# Side-chain replacements in a minibinder against an RCK N-terminal domain-containing protein

The target is an RCK N-terminal domain-containing protein from Sphingobacteriaceae, possibly a single domain of it.

Target sequence: MNILITGGMSALAQKLARVFSAEDKVIFGDNVAIPDLLIAGGRYVVIPSGSSASFNHELLKVGISNESDLIIPLRKDEIVQLAACKDLFAEYGIQLAVPSHRLLEIVEFIVNPGKDLNTTVLLKGKIAGQGEPIESLENESGVCVVSDGGEELFFCCLA

Starting minibinder sequence: MRRELSELQEKFARDWDEEDYGFINDFFDELLELIDELEDTDDPEESDELYVNIEKGLRELRDLFRERGFDDFADEIDEILEEVDRERRAA

Backbone model:
């Protein structure tokens, strides 16, 4: 699976990449400065700011150009913009790991989760690398902190 | 220079959590790849271009280490830069 993780210069992005198998191809995107050598290596790509009016359009072009199957946005402004575009990205075969627009209106995100917290990716109610769907979140996706007991998920993001 | 850089990469991985600094490990990997290309080429123009790119990448990595407070690592990159300069002049 070809996966694009945003906030790519962050520890969270690097940590989340490790939940995927060796058969998956993970690349990182960020709107902050990326060292030229990393861009040249092809594993890092420049993306626009999540506050940009053209963000959804430009990110779609990046996803298509890199043959992405899944995009995992980490910055809050990216998540908010992309939640309205899940159907558009799906037309190009790209799944977005973001909560539904409805859920975004009511949930409170853990911002900049500490590195000692257990984080994972939720994809349509399934935690990446685990097979058991979570009934209350069956159609929901996003990056989550997992509670100490493993029983609760809390959506999280980068500022 | 390849051995010194690889040893520095291993030292960084032992001293610091790889999951927090994965992009630094990727940076080391890219530099090592350039060095491998340098060792494989017979073309003087390609060799000169690779030396320039390796020096540029090493300076980027050193500056990143200084910015993050890893002065010991930045100092070791400076020593590798001196070795690269010596090898370039000898070639």
């Amino acid at each position: 699976m070809n996966i694009l993780i945003t906030g790519g210069m962050s520890a969270l992005a690097q940590k989340l990449a490790r939940v995927f198998s060796a058969e998956d191809k993970v690349i990182f995107g960020d709107n902050v400065a990326i060292p030229d050598l990393l861009i040249a290596g092809g594993r890092y790509v420049v993306i626009p700011s999540g506050s940009s009016a053209s963000f959804n359009h430009e990110l779609l072009k990046v996803g298509i150009s890199n043959e992405s199957d899944l995009i995992i946005p980490l910055r809050k402004d990216e998540i908010v913009q992309l939640a309205a575009c899940k159907d558009l990205f799906a037309e190009y075969g790209i799944q977005l790991a973001v909560p539904s627009h409805r859920l975004l209106e009511i949930v409170e995100f853990i911002v900049n989760p500490g590195k000692d917290l257990n984080t994972t990716v939720l994809l349509k109610g399934k935690i990446a690398g685990q097979g058991e769907p979570i009934e209350s979140l069956e159609n929901e996706s996003g990056v989550c902190v997992v509670s100490d007991g493993g029983e609760e998920l809390f959506f999280c993001c980068l500022a | 220079m390849r051995r010194e850089l690889s040893e520095l990469q291993e030292k960084f991985a032992r001293d610091w959590d790889e999951e927090d600094y994965g992009f630094i490990n990727d940076f080391f990997d890219e530099l090592l790849e350039l060095i491998d290309e340098l060792e494989d080429t017979d073309d003087p123009e390609e060799s000169d271009e690779l030396y320039v790119n390796i020096e540029k990448g090493l300076r980027e990595l050193r500056d990143l280490f200084r910015e993050r407070g890893f002065d010991d690592f930045a100092d070791e990159i400076d020593e590798i830069l001196e070795e690269v300069d010596r090898e370039r002049r000898a070639a």

All structures and binding outcomes described here are computed predictions, and none comes from an experiment.

Step 1. The binder variant with E19→K and F27→K has a predicted affinity far below that of the running best, here the starting design. In the second helix of the starting binder, E19 lies against target R18, and F27 covers a nonpolar patch formed by target P35, L37 and L38. The variant cannot be placed on the target with confidence, so its contacts are unknown. Plausibly, one lysine is repelled by the arginine and the other brings a charge onto the nonpolar patch. Neither replacement is kept.

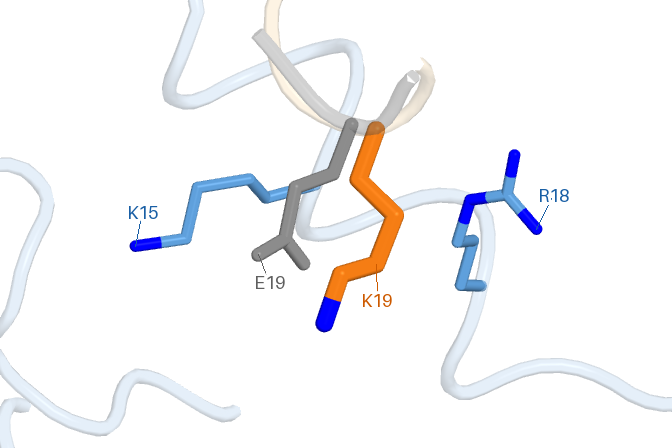
Binder E19→K near target K15 and R18, with the old side chain in gray, the new one in orange and target residues in blue. These views use one predicted model apiece and draw its polar contacts as dashes; only those that persist from model to model count as bonds in the text.

Step 2. Relative to the running best, E19→D with F23→W makes the predicted interaction stronger. The shorter D19 forms a salt bridge with target R18 and touches target A11 and K15. W23 retains the phenylalanine's contacts with target M9, L38 and Y44 and also reaches P35, although a backbone hydrogen bond to target Q14 is lost. Binder D17, in a loop, gains a salt bridge with target K115. Better charge pairing and a broader ring on the nonpolar surface may both contribute, and both replacements are carried forward.

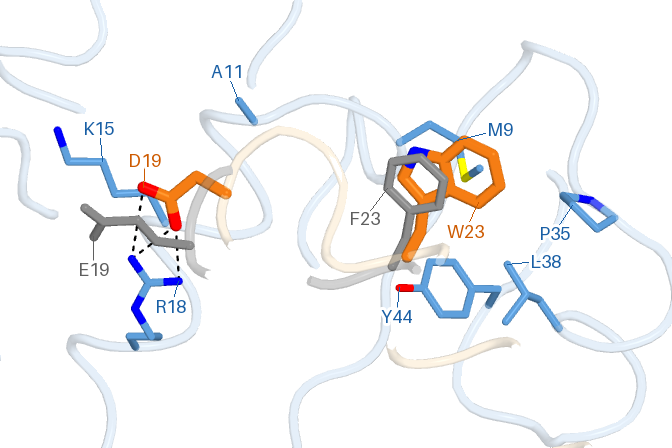
Binder F23→W and E19→D with target M9, A11, K15, R18, P35, L38 and Y44.

Step 3. Once F27→S and L31→A are made, the predicted interaction remains about as strong as in the running best. S27 only grazes target P35, L37 and L38, and A31 retains little of the leucine's contact with target L37. Meanwhile the binder's third helix engages further: E60 rests against target D36 and hydrogen bonds to the backbone of target L37, and binder L64 meets target P35. These gains may offset the lost packing, which suggests that a large ring at position 27 is dispensable. The running best is unchanged.

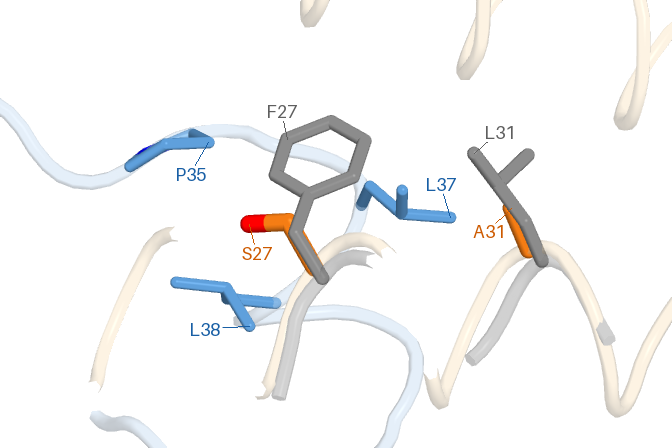
Binder F27→S and L31→A with target P35, L37 and L38.

Step 4. Computed against the running best, D19→K with K56→L is negative for binding. K19 still touches target K15 and R18, but it forms no salt bridge and places a positive charge close to K15. The salt bridge from binder D17 to target K115 also disappears. Binder K56, which paired with target D36 in the starting design, has no persistent target contact in the running best, and neither does L56. Charge reversal beside a basic surface is therefore the likelier cause, and the pair is discarded.

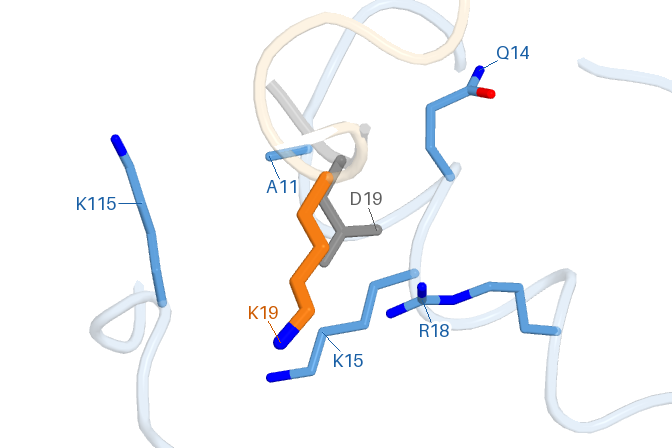
Binder D19→K with target A11, Q14, K15, R18 and K115.

Step 5. The variant carrying D19→E and K56→P has a lower predicted affinity than the running best. E19 preserves the salt bridge with target R18 and the contact with K15, but no longer touches target A11. Elsewhere, binder D20 loses its packing with target K115, binder F27 loses target L38, and binder E60 loses its hydrogen bond to the backbone of target D36. P56 makes no lasting target contact, but a proline could distort the third helix, which also carries E60. The loss thus cannot be assigned to the longer acid alone, and D19 and K56 stay.

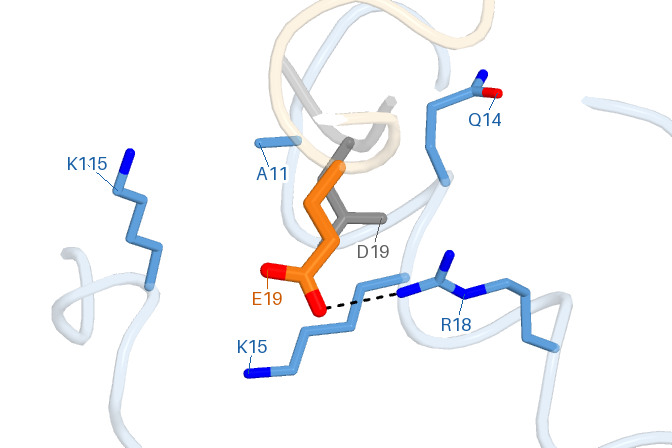
Binder D19→E with target A11, Q14, K15, R18 and K115.

Step 6. Relative to the running best, D17→S with G22→P is predicted to weaken the interaction. S17 gives up the salt bridge with target K115. P22 contacts target A11 and Q14, where glycine only brushed Q14, but binder D19 loses its contacts with target A11 and K15 and its salt bridge with R18. A proline near the start of the second helix may shift the backbone enough to displace D19, at a cost that the added packing does not repay. Neither replacement is retained.

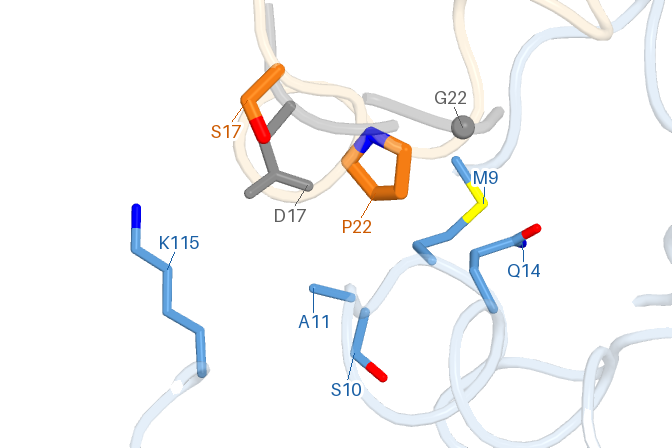
Binder G22→P and D17→S with target M9, S10, A11, Q14 and K115.

Step 7. Once D20→Y and L34→M are made, the modelled interaction is weaker than in the running best. Y20 lies against target K115 and A11 but cannot form the salt bridge that aspartate makes with K115. M34 makes fuller contact with target L37 than leucine does. Since both positions gain packing, the missing charge pair is the most apparent explanation. The running best stands.

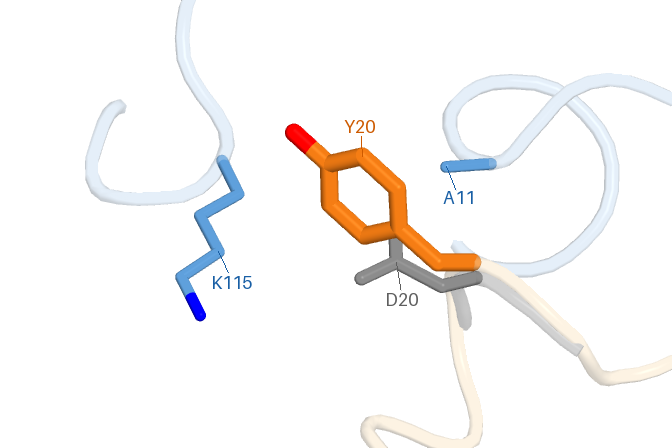
Binder D20→Y with target A11 and K115.

Step 8. The computed effect of E30→S with E60→M on binding is negative relative to the running best. S30 keeps contact with target L37 but no longer reaches G41. M60 still touches target P35 and removes a like-charge approach to target D36, yet its side chain cannot reproduce the glutamate's hydrogen bond to the D36 backbone. Binder L34 gains contact with target L37. The lost hydrogen bond and the reduced coverage at position 30 appear to outweigh these benefits, and the variant is dropped.

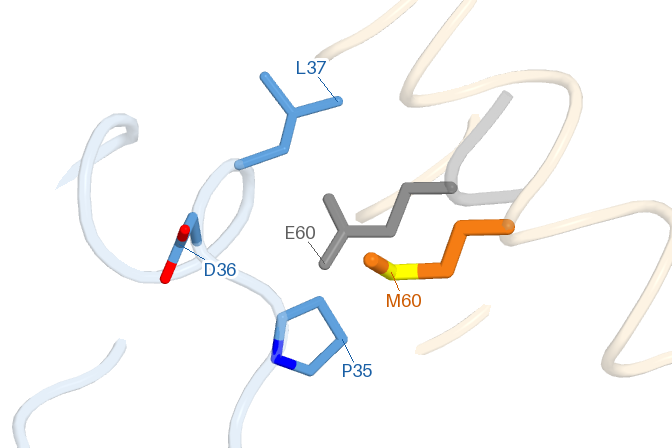
Binder E60→M with target P35, D36 and L37.

Step 9. With F27→L and E60→N on the binder, predicted affinity falls below that of the running best. L27 touches target P35, L37 and L38, just as phenylalanine does. N60, although polar, seems too short to hydrogen bond to the target D36 backbone and only skims P35. Binder W23 also loses target P35, while binder L34 gains target L37. The contacts point more to position 60 than to position 27, but the effects are not separated. Both replacements are set aside.

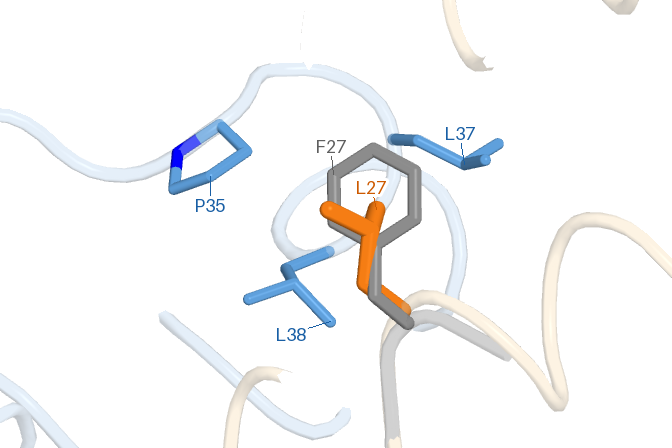
Binder F27→L with target P35, L37 and L38.

Step 10. Relative to the running best, D17→Y with E60→M makes the predicted interaction weaker. Y17 has no sustained target contact in place of the salt bridge with target K115, and binder D20 loses its packing against the same lysine. As in step 8, M60 keeps target P35 but lacks the hydrogen bond to the D36 backbone. Polar contacts are removed at separate parts of the interface, and either loss could account for the result. D17 and E60 stay.

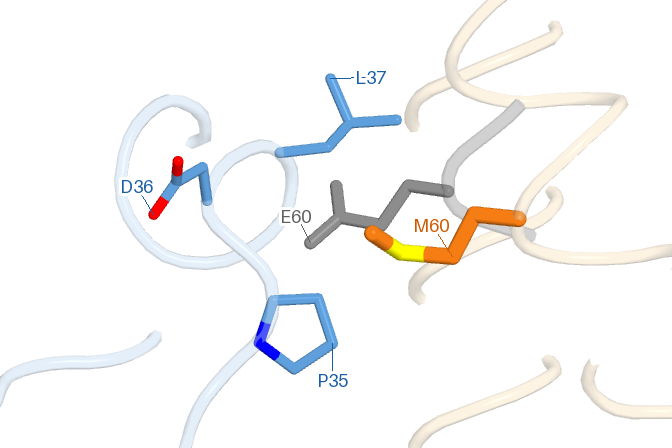
Binder E60→M with target P35, D36 and L37.

Step 11. Once F27→M and E30→L are made, the predicted interaction is greatly strengthened over the running best. M27 maintains the contacts with target P35, L37 and L38. L30 keeps target L37 and G41 and adds L38, replacing a charge with a nonpolar side chain that suits these leucines. As in step 3, binder E60 gains packing with target D36 and a hydrogen bond to the L37 backbone, and binder L64 reaches target P35. The flexible methionine may leave room for the third helix to settle while, unlike serine, still covering the patch. Both replacements are carried forward, and the credit belongs to the pair.

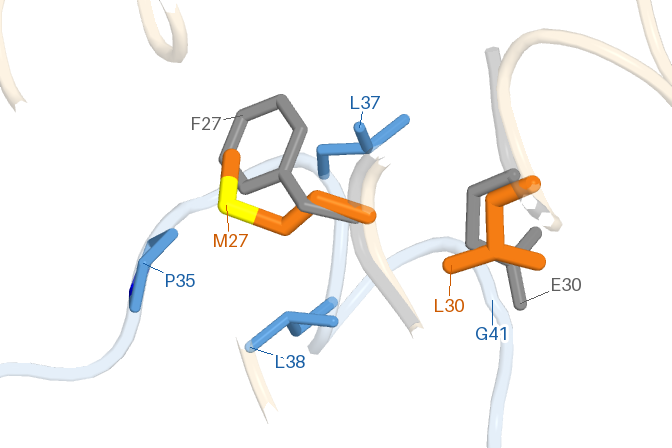
Binder F27→M and E30→L with target P35, L37, L38 and G41.

Step 12. Computed against the new running best, M27→Y with L31→Q is strongly negative for binding. Y27 still contacts target P35, L37 and L38, and Q31 still contacts L37, but both bring polar groups to a nonpolar surface. Binder E60 loses its packing with target D36 and its hydrogen bond to the L37 backbone, and binder D19 loses target A11. This is consistent with a bulky ring at position 27 hindering the third helix, although the glutamine may also contribute. M27 and L31 are retained.

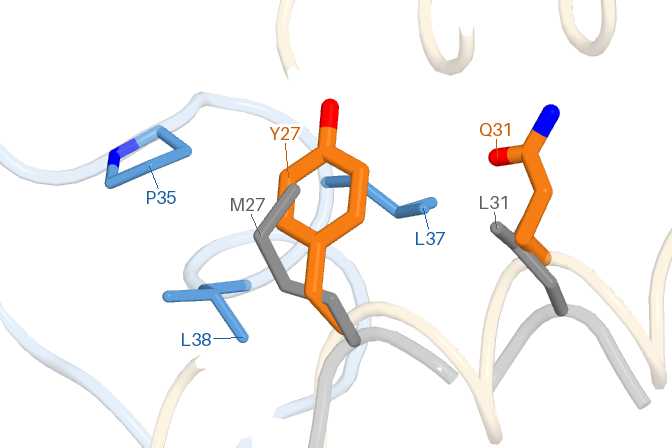
Binder M27→Y and L31→Q with target P35, L37 and L38.

Step 13. The variant with A13→L and L30→G shows decreased predicted affinity relative to the running best. Position 13, in the binder's first helix, has no stable target contact with either side chain. G30 loses target L38 and G41 and retains only a marginal contact with L37. Removing the leucine probably uncovers the nonpolar patch, and glycine may also loosen the helix. The variant is not carried forward.

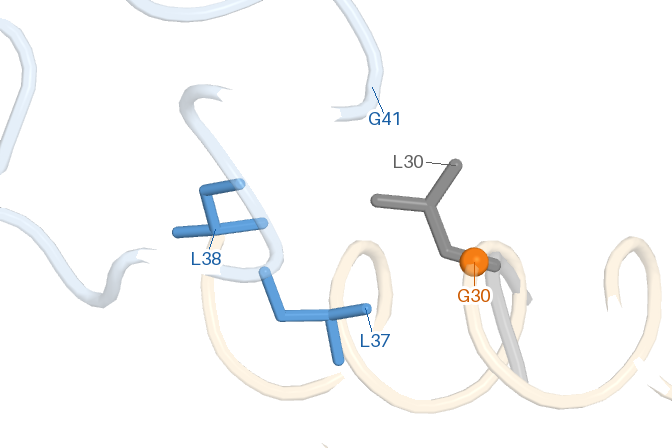
Binder L30→G with target L37, L38 and G41.

Step 14. Relative to the running best, L30→I with E60→L makes the predicted interaction much weaker. I30 touches target L37, L38 and G41, as leucine does. L60 keeps target P35 but loses the packing with D36 and the hydrogen bonds to the backbone of D36 and L37. Losing this polar anchor is the likelier cause, although the contacts would not reveal a subtler penalty from placing the β-branched isoleucine in a helix. L30 and E60 stay.

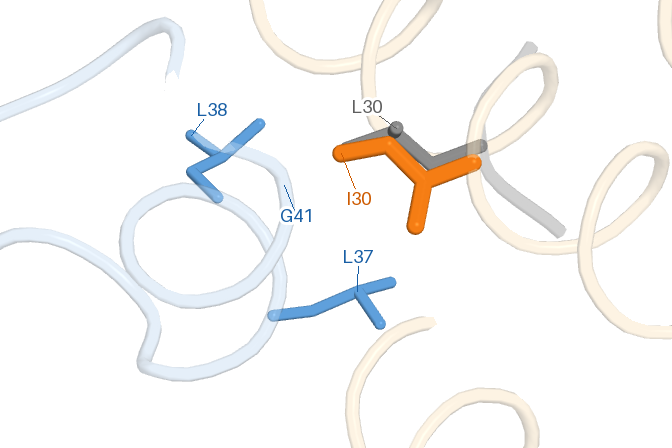
Binder L30→I with target L37, L38 and G41.

Step 15. Once W23→F and G57→L are made, the predicted interaction is severely undermined relative to the running best. Beforehand, W23 spans target M9, P35, L38 and Y44, and G57, in the third helix, lies just within reach of target L37. The variant yields no reliable bound arrangement, so its contacts cannot explain the result. Because F23 is compatible with a bound model in the starting design, crowding by L57 is a reasonable suspicion, perhaps compounded by the smaller ring. Neither replacement is kept.

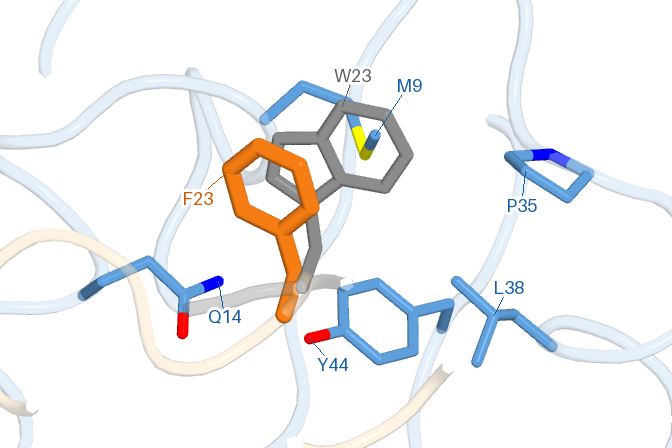
Binder W23→F with target M9, Q14, P35, L38 and Y44.

The best design overall is that of step 11, which carries E19→D, F23→W, F27→M and E30→L. It is predicted to bind far better than the starting design, and its interface is modelled with confidence.

Final minibinder sequence: MRRELSELQEKFARDWDEDDYGWINDMFDLLLELIDELEDTDDPEESDELYVNIEKGLRELRDLFRERGFDDFADEIDEILEEVDRERRAA

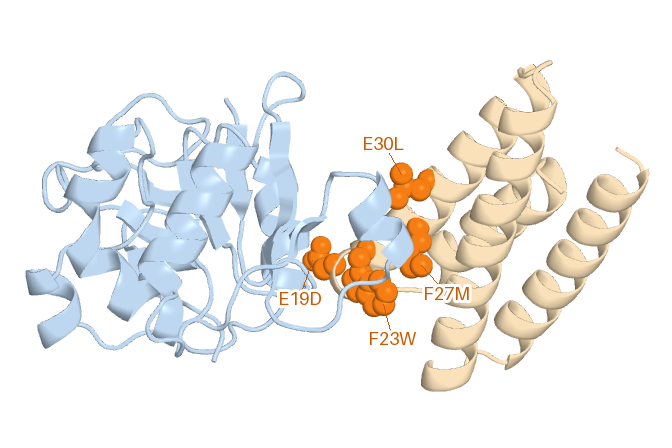
The whole final complex, with the target in pale blue, the binder in pale orange and the side chains that differ from the start as orange spheres.

Against this target, the predictions favor a binder helix with an acidic beginning followed by a nonpolar face. Binder D17 and D20 pair with target K115, and binder E18 and D19 pair with target R18. Further along, a broad aromatic side chain at binder position 23 covers target M9, P35, L38 and Y44, while binder D26 forms a salt bridge with target R43 and a hydrogen bond to Y44. The target surface from P35 to G41 is best served by a flexible methionine at binder position 27 and leucines at 30 and 31, with binder L64 adding contact at P35. At binder position 60, the predictions favor glutamate for its hydrogen bonds to the backbone of target D36 and L37, despite the like charge nearby, and every variant that replaces it fares worse.

The predictions disfavor lysine at binder position 19, loss of the acids at 17, 20 or 60, and prolines at the helical positions 22 and 56. They also weigh against lysine or tyrosine at 27, glycine or serine at 30, and a bulky side chain at 57. Because every step combines replacements, these preferences for individual positions remain inferences.